# Antibody Fv replacements against a Leifsonia DUF5659 protein

The target is a DUF5659 domain-containing protein from Leifsonia sp. 71-9.

Target sequence: MTRQEALDIMQNEDLEQFAFFGLPYHPNRVLIYKRGAQWIVENTDERAAPGATRTFVSEEGALDLFVERLRLSAVE

Starting Fv, numbered sequentially along each of VH and VL: VH: EVQLVESGGGLVQPGGSLRLSCAASGFTISEYYIHWVRQAPGKGLEWVAVISLSWRVTAYADSVKGRFTISADTSKNTAYLQMNSLRAEDTAVYYCARQEDDDDVLRVYWGQGTLVTVSS VL: DIQMTQSPSSLSASVGDRVTITCRASQDTYGTLAWYQQKPGKAPKLLIYSASSLQSGVPSRFSGSGSGTDFTLTISSLQPEDFATYYCQQHYGYILTFGQGTKVEIK

Predicted starting complex, target first:
């Protein structure tokens, strides 16, 4: 999905509270950020330790997973 | 080639309002984080506010929340800081700054600053 | 509240001296730390990013080290043009936090 589509979904489904854009690591969030040519999606625990790291060559692929993980966070 | 030029500073009375402008050239402001950072005379640097149009982010320092509003106009490639209910402690040189797109690295390009003086 | 504490607040040193400035963060930000130099009447200039990476065009006598909450800027051989105030800075999400500054004076 595009960045605009992801932001619209987050607003419409009230997902912003689970999200964090960039570094440093924030506790208990789904993160998306760019490092060089790669996009990274991670989850953090209560100590802000990153885990479940996935990398993507495109922003669109990363945003698909990012929104999927935000939706999972909303049902927990 | 990247340039940020602040303008709109001046003398204003306590309780007054002022709008600062940050004109950008050499890049498109909608694609970056734009910050305002201030420095009171003889004092250190204090972060004030940030905007990203592409991420739909705005944030403010506690000292200015409810009084200051950051905005941007992409057609003019310009960011703004609307300052209301000004206080003497708001007296400072105000810098606008662009945050680099490297997401684990904060590299900030600074403008030259514009002076705001809040005094009777 | 994220706080950055620099030490010392000021120092005097001779040309050729090794100078160290420290910065302590109230929270671990996993090494997202920058060092800036500011001369009177000028905007800050980036020296070091990501705790230890030297910005292009900055002399190699400047170096940064540290991780977690404790960081150090080192000037290996102080030069007359290094008279300035130095700031550490980190970000926490979208928020920038600056140390209070360290003024370096040349004897």
């Amino acid at each position: 999905m595009t960045r605009q589509e992801a932001l619209d979904i987050m607003q419409n489904e009230d997902l912003e509270q689970f999200a964090f854009f960039g570094l440093p690591y924030h506790p208990n969030r789904v993160l998306i950020y760019k490092r060089g040519a790669q996009w990274i999606v991670e989850n953090t625990d209560e100590r802000a330790a990153p885990g479940a790291t996935r990398t993507f060559v495109s922003e669109e692929g990363a945003l698909d997973l990012f929104v999927e993980r935000l939706r999972l966070s909303a049902v927990e | 080639e990247v340039q940020l030029v602040e303008s709109g500073g001046g003398l204003v009375q306590p309780g007054g309002s002022l709008r600062l402008s940050c004109a950008a050239s050499g890049f498109t402001i909608s694609e970056y984080y734009i910050h305002w950072v201030r420095q009171a005379p003889g004092k250190g640097l204090e972060w004030v506010a940030v905007i990203s149009l592409s991420w739909r982010v705005t944030a403010y320092a506690d000292s200015v929340k409810g009084r200051f509003t950051i905005s941007a106009d992409t057609s003019k490639n310009t960011a703004y800081l609307q300052m209301n209910s000004l206080r003497a402690e708001d007296t400072a040189v105000y810098y606008c700054a662009r945050q680099e797109d490297d997401d684990d690295v904060l590299r900030v390009y600074w403008g030259q600053g514009t002076l705001v003086t809040v005094s009777s | 509240d994220i706080q950055m504490t620099q030490s010392p607040s000021s120092l005097s040193a001779s040309v050729g001296d090794r100078v160290t400035i420290t910065c302590r963060a109230s929270q671990d930000t996993y090494g997202t730390l920058a060092w800036y130099q500011q001369k009177p009447g000028k905007a800050p200039k980036l020296l070091i990013y990501s705790a230890s990476s030297l910005q292009s065009g900055v002399p190699s006598r400047f170096s940064g080290s540290g991780s977690g909450t404790d960081f150090t800027l080192t000037i290996s051989s102080l030069q007359p043009e290094d008279f300035a105030t130095y700031y550490c800075q980190q970000h926490y999400g979208y928020i920038l936090t600056f140390g209070q500054g360290t003024k370096v004076e040349i004897k």

All structures and binding effects here are model predictions, and experiments might show something different.

## VH W55K and VL H91N

Introduced into the starting Fv, our template, VH W55K and VL H91N are a predicted setback for binding. In the template, VH Trp55 in CDR-H2 rests against target Arg3, Phe21 and Trp39, while VL His91 in CDR-L3 lies against target Pro24. The mutant cannot be placed reliably. Lysine may suit this aromatic patch poorly, especially beside an arginine, but the replacements are not separated.

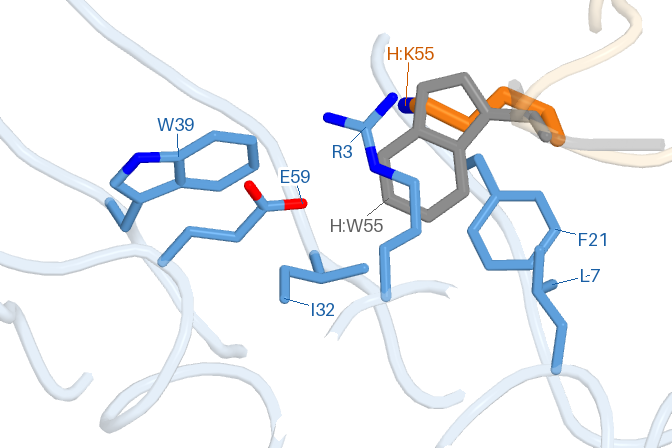
VH W55K overlaid on the template's pose near target Arg3, Phe21 and Trp39, with the old side chain gray, the new one orange and target residues blue. Dashes in these pictures mark polar contacts in a single prediction; the text follows the consensus of the predictions, so the two can differ.

## VH R56Y

Looking at VH R56Y, the predicted binding verdict is unfavorable. VH Arg56 in CDR-H2 reaches along a target helix, hydrogen bonding to Gln4, lying against Leu7 and forming a salt bridge with Asp8. Tyrosine has no positive charge, and its rigid ring may fit this surface less well than a flexible chain. The mutant's pose is uncertain, so its contacts are unknown.

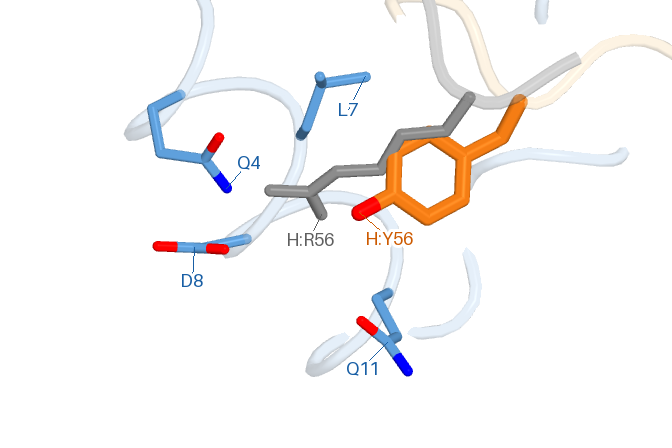
VH R56Y with target Gln4, Leu7, Asp8 and Gln11.

## VH W55E and VL Y94M

The computed binding outcome for VH W55E with VL Y94M, relative to the template, is a loss. VH Trp55 and VL Tyr94, in CDR-L3, both touch target Phe21, and the mutant gives up both rings. No dependable pose emerges. Burying a carboxylate against aromatic residues is usually costly, though the methionine could also be responsible.

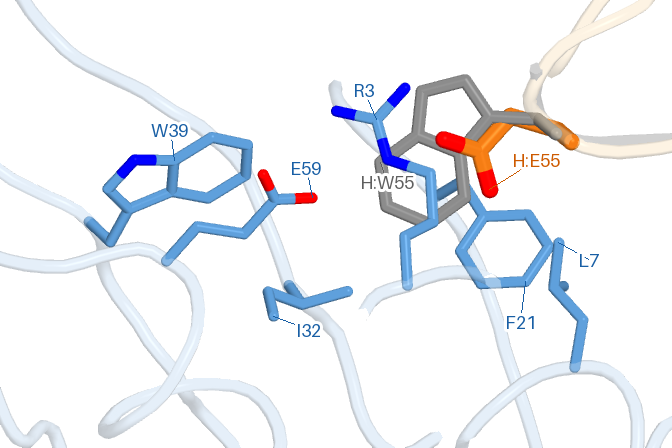
VH W55E overlaid on the template's pose, with target Arg3, Phe21, Ile32 and Trp39.

## VH S54R, VH R56Y and VL Y94H

Assuming the binder acquires VH S54R, VH R56Y and VL Y94H, the complex is expected to be less stable. VH Ser54 in CDR-H2 hydrogen bonds to target Arg3, so an arginine here could bring like charges together. The mutant also alters VL Tyr94 beside target Phe21 and lacks a trustworthy pose. Since VH R56Y is unfavorable alone, the result says little about the other replacements.

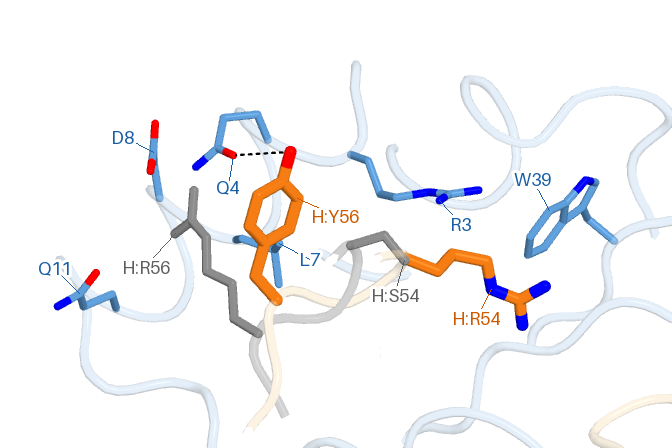
VH S54R and R56Y with target Arg3, Gln4, Leu7 and Asp8.

## VH R56Y, VH D104Y and VL T32N

In this binder, VH R56Y, VH D104Y and VL T32N together are a modelled setback. In the template, VH Asp104 in CDR-H3 touches target Arg35, and VL Thr32 in CDR-L1 touches target Pro24. The mutant's placement is unresolved. Losing the acid or the threonine methyl might matter, but VH R56Y could explain the decline by itself.

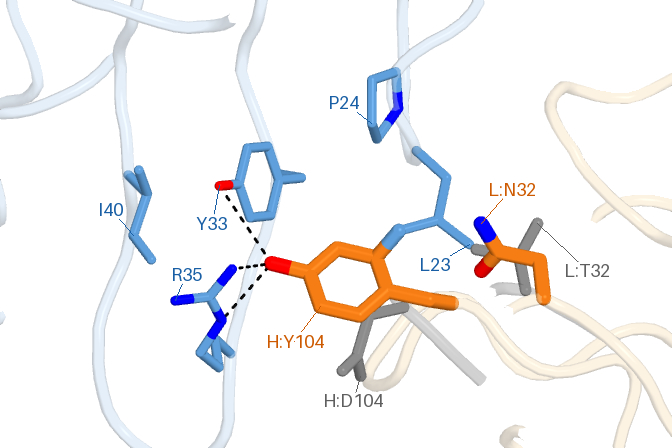
VH D104Y and VL T32N with target Leu23, Pro24 and Arg35.

## VH W55Y

For VH W55Y, the predicted binding verdict is neutral. VH Tyr55 keeps the contacts with target Arg3 and Phe21 but no longer reaches Trp39. Elsewhere, VL Tyr92 picks up target Pro27. A smaller aromatic ring apparently does enough of tryptophan's job. With no gain, the template stays unchanged.

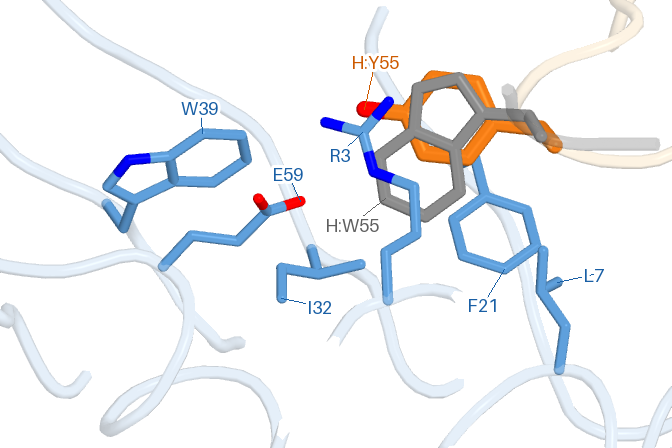
VH W55Y with target Arg3, Phe21, Ile32 and Trp39.

## VH R56L and VH D103L

Compared with the template, the computed outcome for VH R56L with VH D103L is a wash. VH Leu56 loses the arginine's hold on the target helix. In CDR-H3, VH Asp103 touches target Lys34 and hydrogen bonds to its backbone; VH Leu103 instead bonds backbone to backbone with Lys34 and leans on target Arg35. VH Asp102 also gains contact with target Arg35 and a hydrogen bond to the Gly36 backbone.

These gains may offset the loss, or leucine may simply be tolerated at VH 56. Neither replacement is kept.

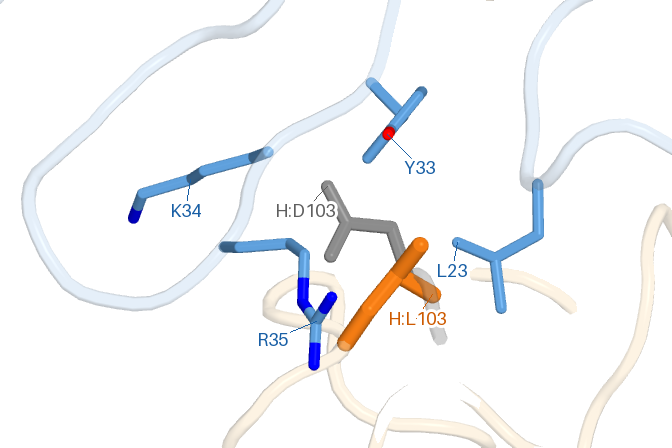
VH D103L with target Leu23, Tyr33, Lys34 and Arg35.

## VH D103E and VH V105F

With VH D103E and VH V105F, the complex is predicted to be more stable. VH Glu103 trades the aspartate's contacts at target Lys34 for packing and a salt bridge with Arg35. VH Val105, also in CDR-H3, has no lasting contact, whereas VH Phe105 reaches target Pro24. VL Tyr92 gains target Pro27.

Glutamate's extra reach and the fit of an aromatic face against proline are both plausible contributors. This mutant becomes the template.

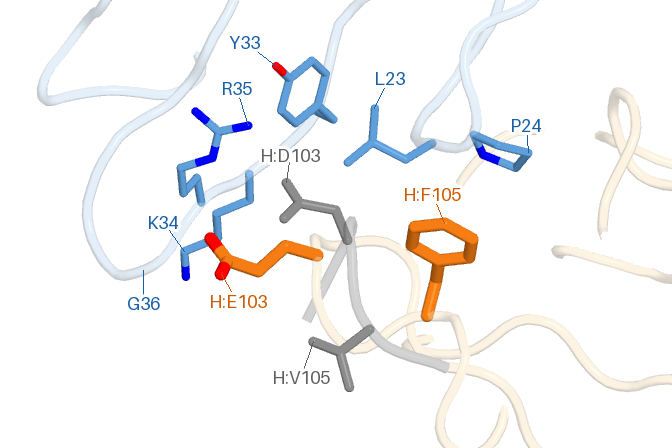
VH D103E and V105F with target Leu23, Pro24, Lys34 and Arg35.

## VH S54Y, VH W55I and VL Y94W

Introduced together, VH S54Y, VH W55I and VL Y94W are a large predicted setback. In the current template, VH Ser54 touches and hydrogen bonds to target Arg3, and VH Trp55 covers target Arg3, Phe21, Ile32 and Trp39. VL Tyr94 rests on target Phe20 and hydrogen bonds to the Phe21 backbone.

The mutant has no reliable pose. Isoleucine lacks a broad flat face, and the larger rings at the other positions may crowd the interface, but blame cannot be assigned.

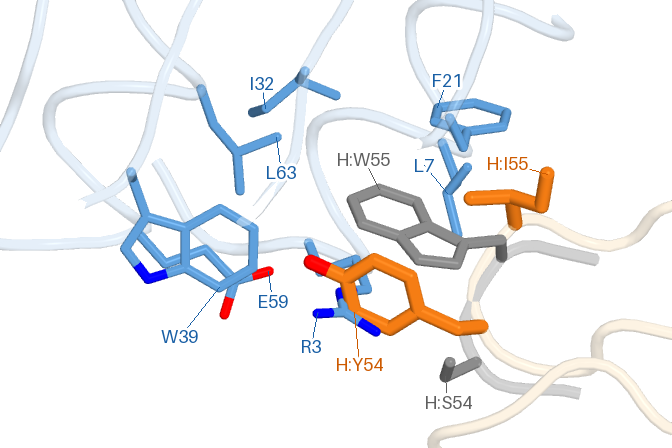
VH W55I and S54Y overlaid on the template's pose, with target Arg3, Phe21, Ile32 and Trp39.

## VL G93L

Looking at VL G93L, the modelled binding verdict is favorable. VL Gly93 in CDR-L3 only grazes target Phe20, Pro24 and His26. VL Leu93 settles against Phe20 and His26, and its backbone hydrogen bonds to His26. Nearby, VL Tyr30 takes over target Pro27 from VL Tyr92 and loses its hydrogen bond to the target Arg47 backbone.

A side chain here probably fills unused space and may steady the loop. The replacement joins the template.

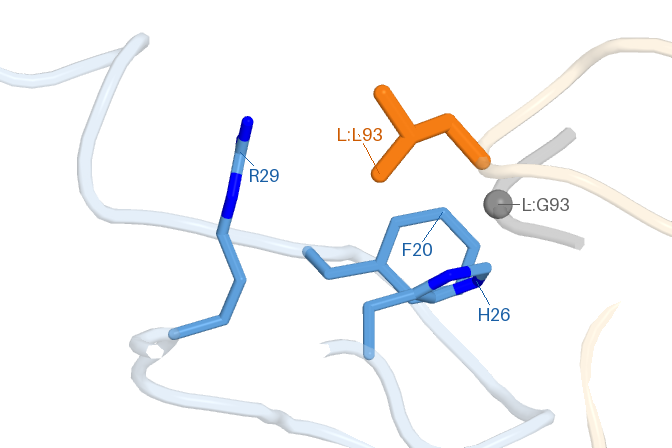
VL G93L with target Phe20, His26 and Arg29.

## VH E31D, VH D104S and VL T32Q

Against the template, the predicted outcome for VH E31D, VH D104S and VL T32Q is a loss. VH 31 in CDR-H1 makes no persistent contact as either acid. VH Ser104 touches target Pro24, whereas the template's aspartate now has no stable partner. VL Gln32 keeps the threonine's contact with Pro24, and VL Tyr30 gains target Arg47. These contacts do not explain the decline.

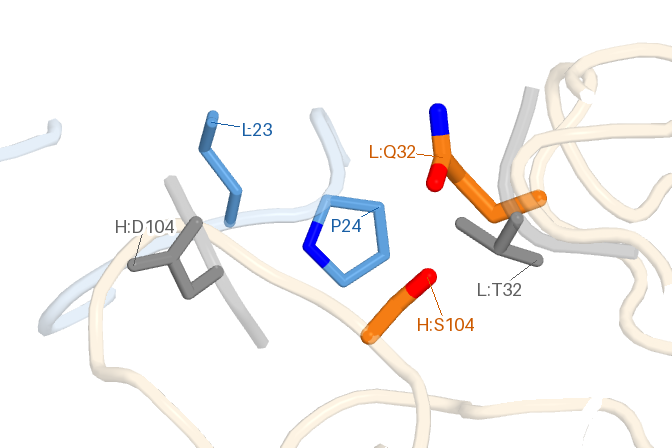
VL T32Q and VH D104S with target Leu23 and Pro24.

## VH D102R, VH F105L and VL L93M

If the binder acquires VH D102R, VH F105L and VL L93M, the complex is expected to be much less stable. In the template, VH Asp102 in CDR-H3 touches target Lys34, VH Phe105 covers target Leu23 and Pro24, and VL Leu93 sits against target Phe20 and His26. The mutant cannot be positioned with confidence. Charge reversal beside a lysine is one suspect, and reshaping the hydrophobic contacts is another.

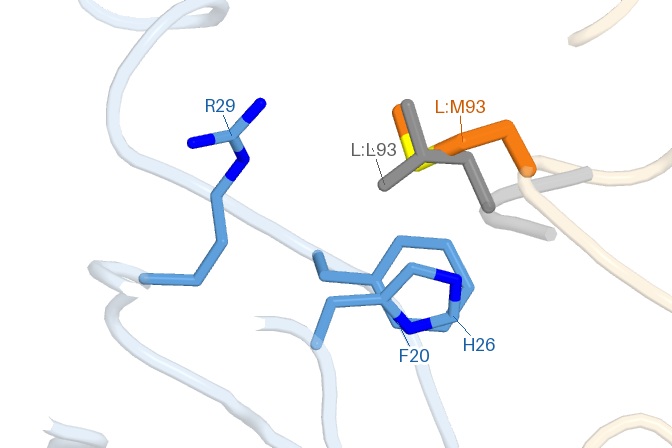
VL L93M with target Phe20, His26 and Arg29.

## VH D104S

Introduced alone, VH D104S is a computed setback for binding. Neither the aspartate nor the serine holds a consistent target contact here. However, neighboring VH Glu103 stops packing against target Arg35, while VL Tyr30 gains target Arg47. The aspartate may act indirectly, by shaping CDR-H3 or adding negative charge near a basic stretch of the target. This replacement could also account for the loss in the earlier mutant containing it.

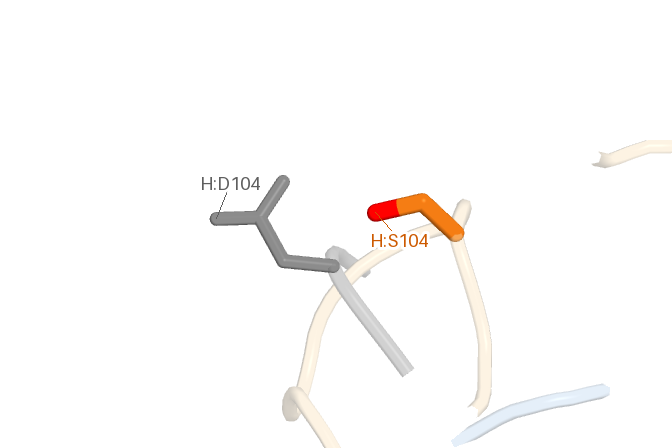
VH D104S with the template overlaid on the mutant's pose and no target residue near enough to draw.

## VH W55P

For VH W55P, the predicted verdict is strongly unfavorable. Proline removes the indole that spans target Arg3, Phe21, Ile32 and Trp39, and the mutant yields no credible pose. Since tyrosine is tolerated in the starting Fv, losing the aromatic face is a likely cause. Proline's backbone restriction may also distort CDR-H2.

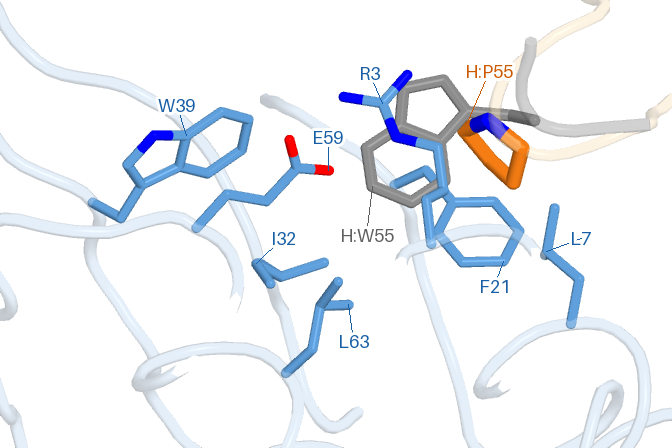
VH W55P overlaid on the template's pose, with target Arg3, Phe21, Ile32 and Trp39.

## VH S52Y, VH L53V and VL L93D

The modelled binding outcome for VH S52Y, VH L53V and VL L93D, relative to the template, is a gain. The CDR-H2 positions make no sustained target contact before or after. VL Asp93 gives up leucine's packing on target Phe20 and His26, keeps the backbone hydrogen bond to His26, and forms a salt bridge with target Arg29. VL Tyr92 gains target His26 and Pro27, while VL Tyr94 loses its hydrogen bond to the target Phe21 backbone.

The salt bridge is the most visible explanation, but indirect help from the VH replacements is possible. All three enter the template.

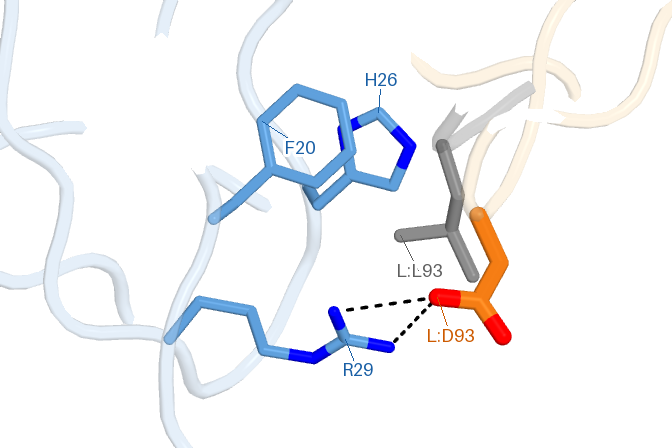
VL L93D with target Phe20, His26 and Arg29.

## VH R56H

With VH R56H, the complex is predicted to be far less stable. VH His56 still touches target Leu7 but loses the hydrogen bond to Gln4 and the salt bridge with Asp8. Histidine is shorter and mostly uncharged, so it probably cannot substitute for these polar contacts. The earlier neutral mutant with leucine also lacks them, but it has a different template and new CDR-H3 contacts that may compensate.

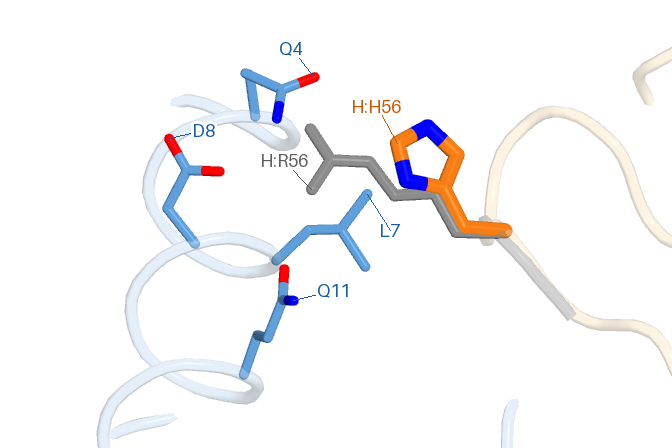
VH R56H with target Gln4, Leu7, Asp8 and Gln11.

## VL T32Q

Introduced into this template, VL T32Q is a large predicted setback. VL Thr32 rests against target Pro24, whereas VL Gln32 hydrogen bonds to the target Tyr25 backbone instead. VL Asp93 also loses its salt bridge with target Arg29. The longer side chain may shift VL against the target loop. That might explain why the earlier mutant containing this replacement, which has no such bridge to lose, suffers less.

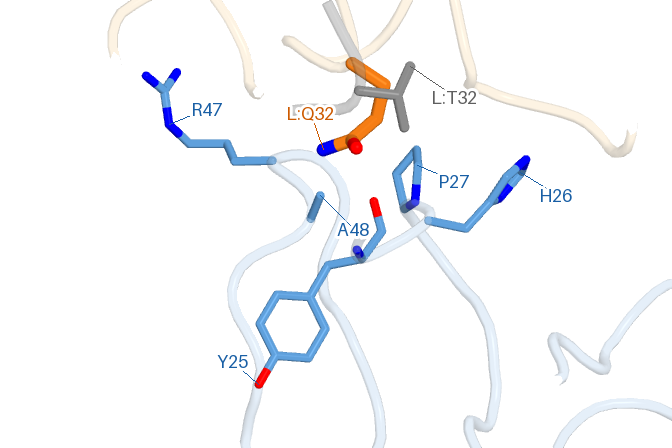
VL T32Q with the template overlaid on the mutant's pose, near target Tyr25, His26 and Pro27.

## Final design

The best design carries VH S52Y, L53V, D103E and V105F, plus VL G93D by way of leucine. Its predicted binding is far better than that of the starting Fv, with moderate confidence in the modelled interface.

Final sequence: VH: EVQLVESGGGLVQPGGSLRLSCAASGFTISEYYIHWVRQAPGKGLEWVAVIYVSWRVTAYADSVKGRFTISADTSKNTAYLQMNSLRAEDTAVYYCARQEDDEDFLRVYWGQGTLVTVSS VL: DIQMTQSPSSLSASVGDRVTITCRASQDTYGTLAWYQQKPGKAPKLLIYSASSLQSGVPSRFSGSGSGTDFTLTISSLQPEDFATYYCQQHYDYILTFGQGTKVEIK

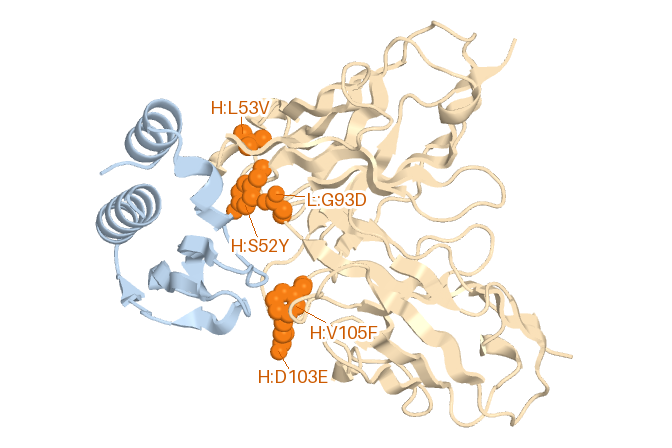
The whole final complex, with the target pale blue, the binder pale orange and side chains that differ from the start as orange spheres.

## What the target wants from a binder

The predictions favor an aromatic residue at VH 55, where tryptophan covers target Arg3, Phe21, Ile32, Trp39 and Leu63. Beside it, they favor arginine at VH 56 for target Gln4, Leu7 and Asp8. VH Ser54 hydrogen bonds to target Arg3, while VH Val57 touches target Phe21 and VH Tyr33 bonds to its backbone.

In VL, the predictions favor a side chain over glycine at position 93, with the best design using aspartate to pair with target Arg29. Compact VL Thr32 suits target Pro24. The rings of VL Tyr30, His91, Tyr92 and Tyr94 cover target Phe20, the Pro24 to Pro27 loop, Arg47 and Ala48.

In CDR-H3, VH Glu103 and Phe105 are favored as a pair, and VH Asp104 over serine, although none is among the final model's steady contacts. The predictions argue against proline at VH 55, tyrosine or histidine at VH 56, and glutamine at VL 32. Lysine, glutamate and isoleucine at VH 55 also look unfavorable, but appear only alongside other replacements.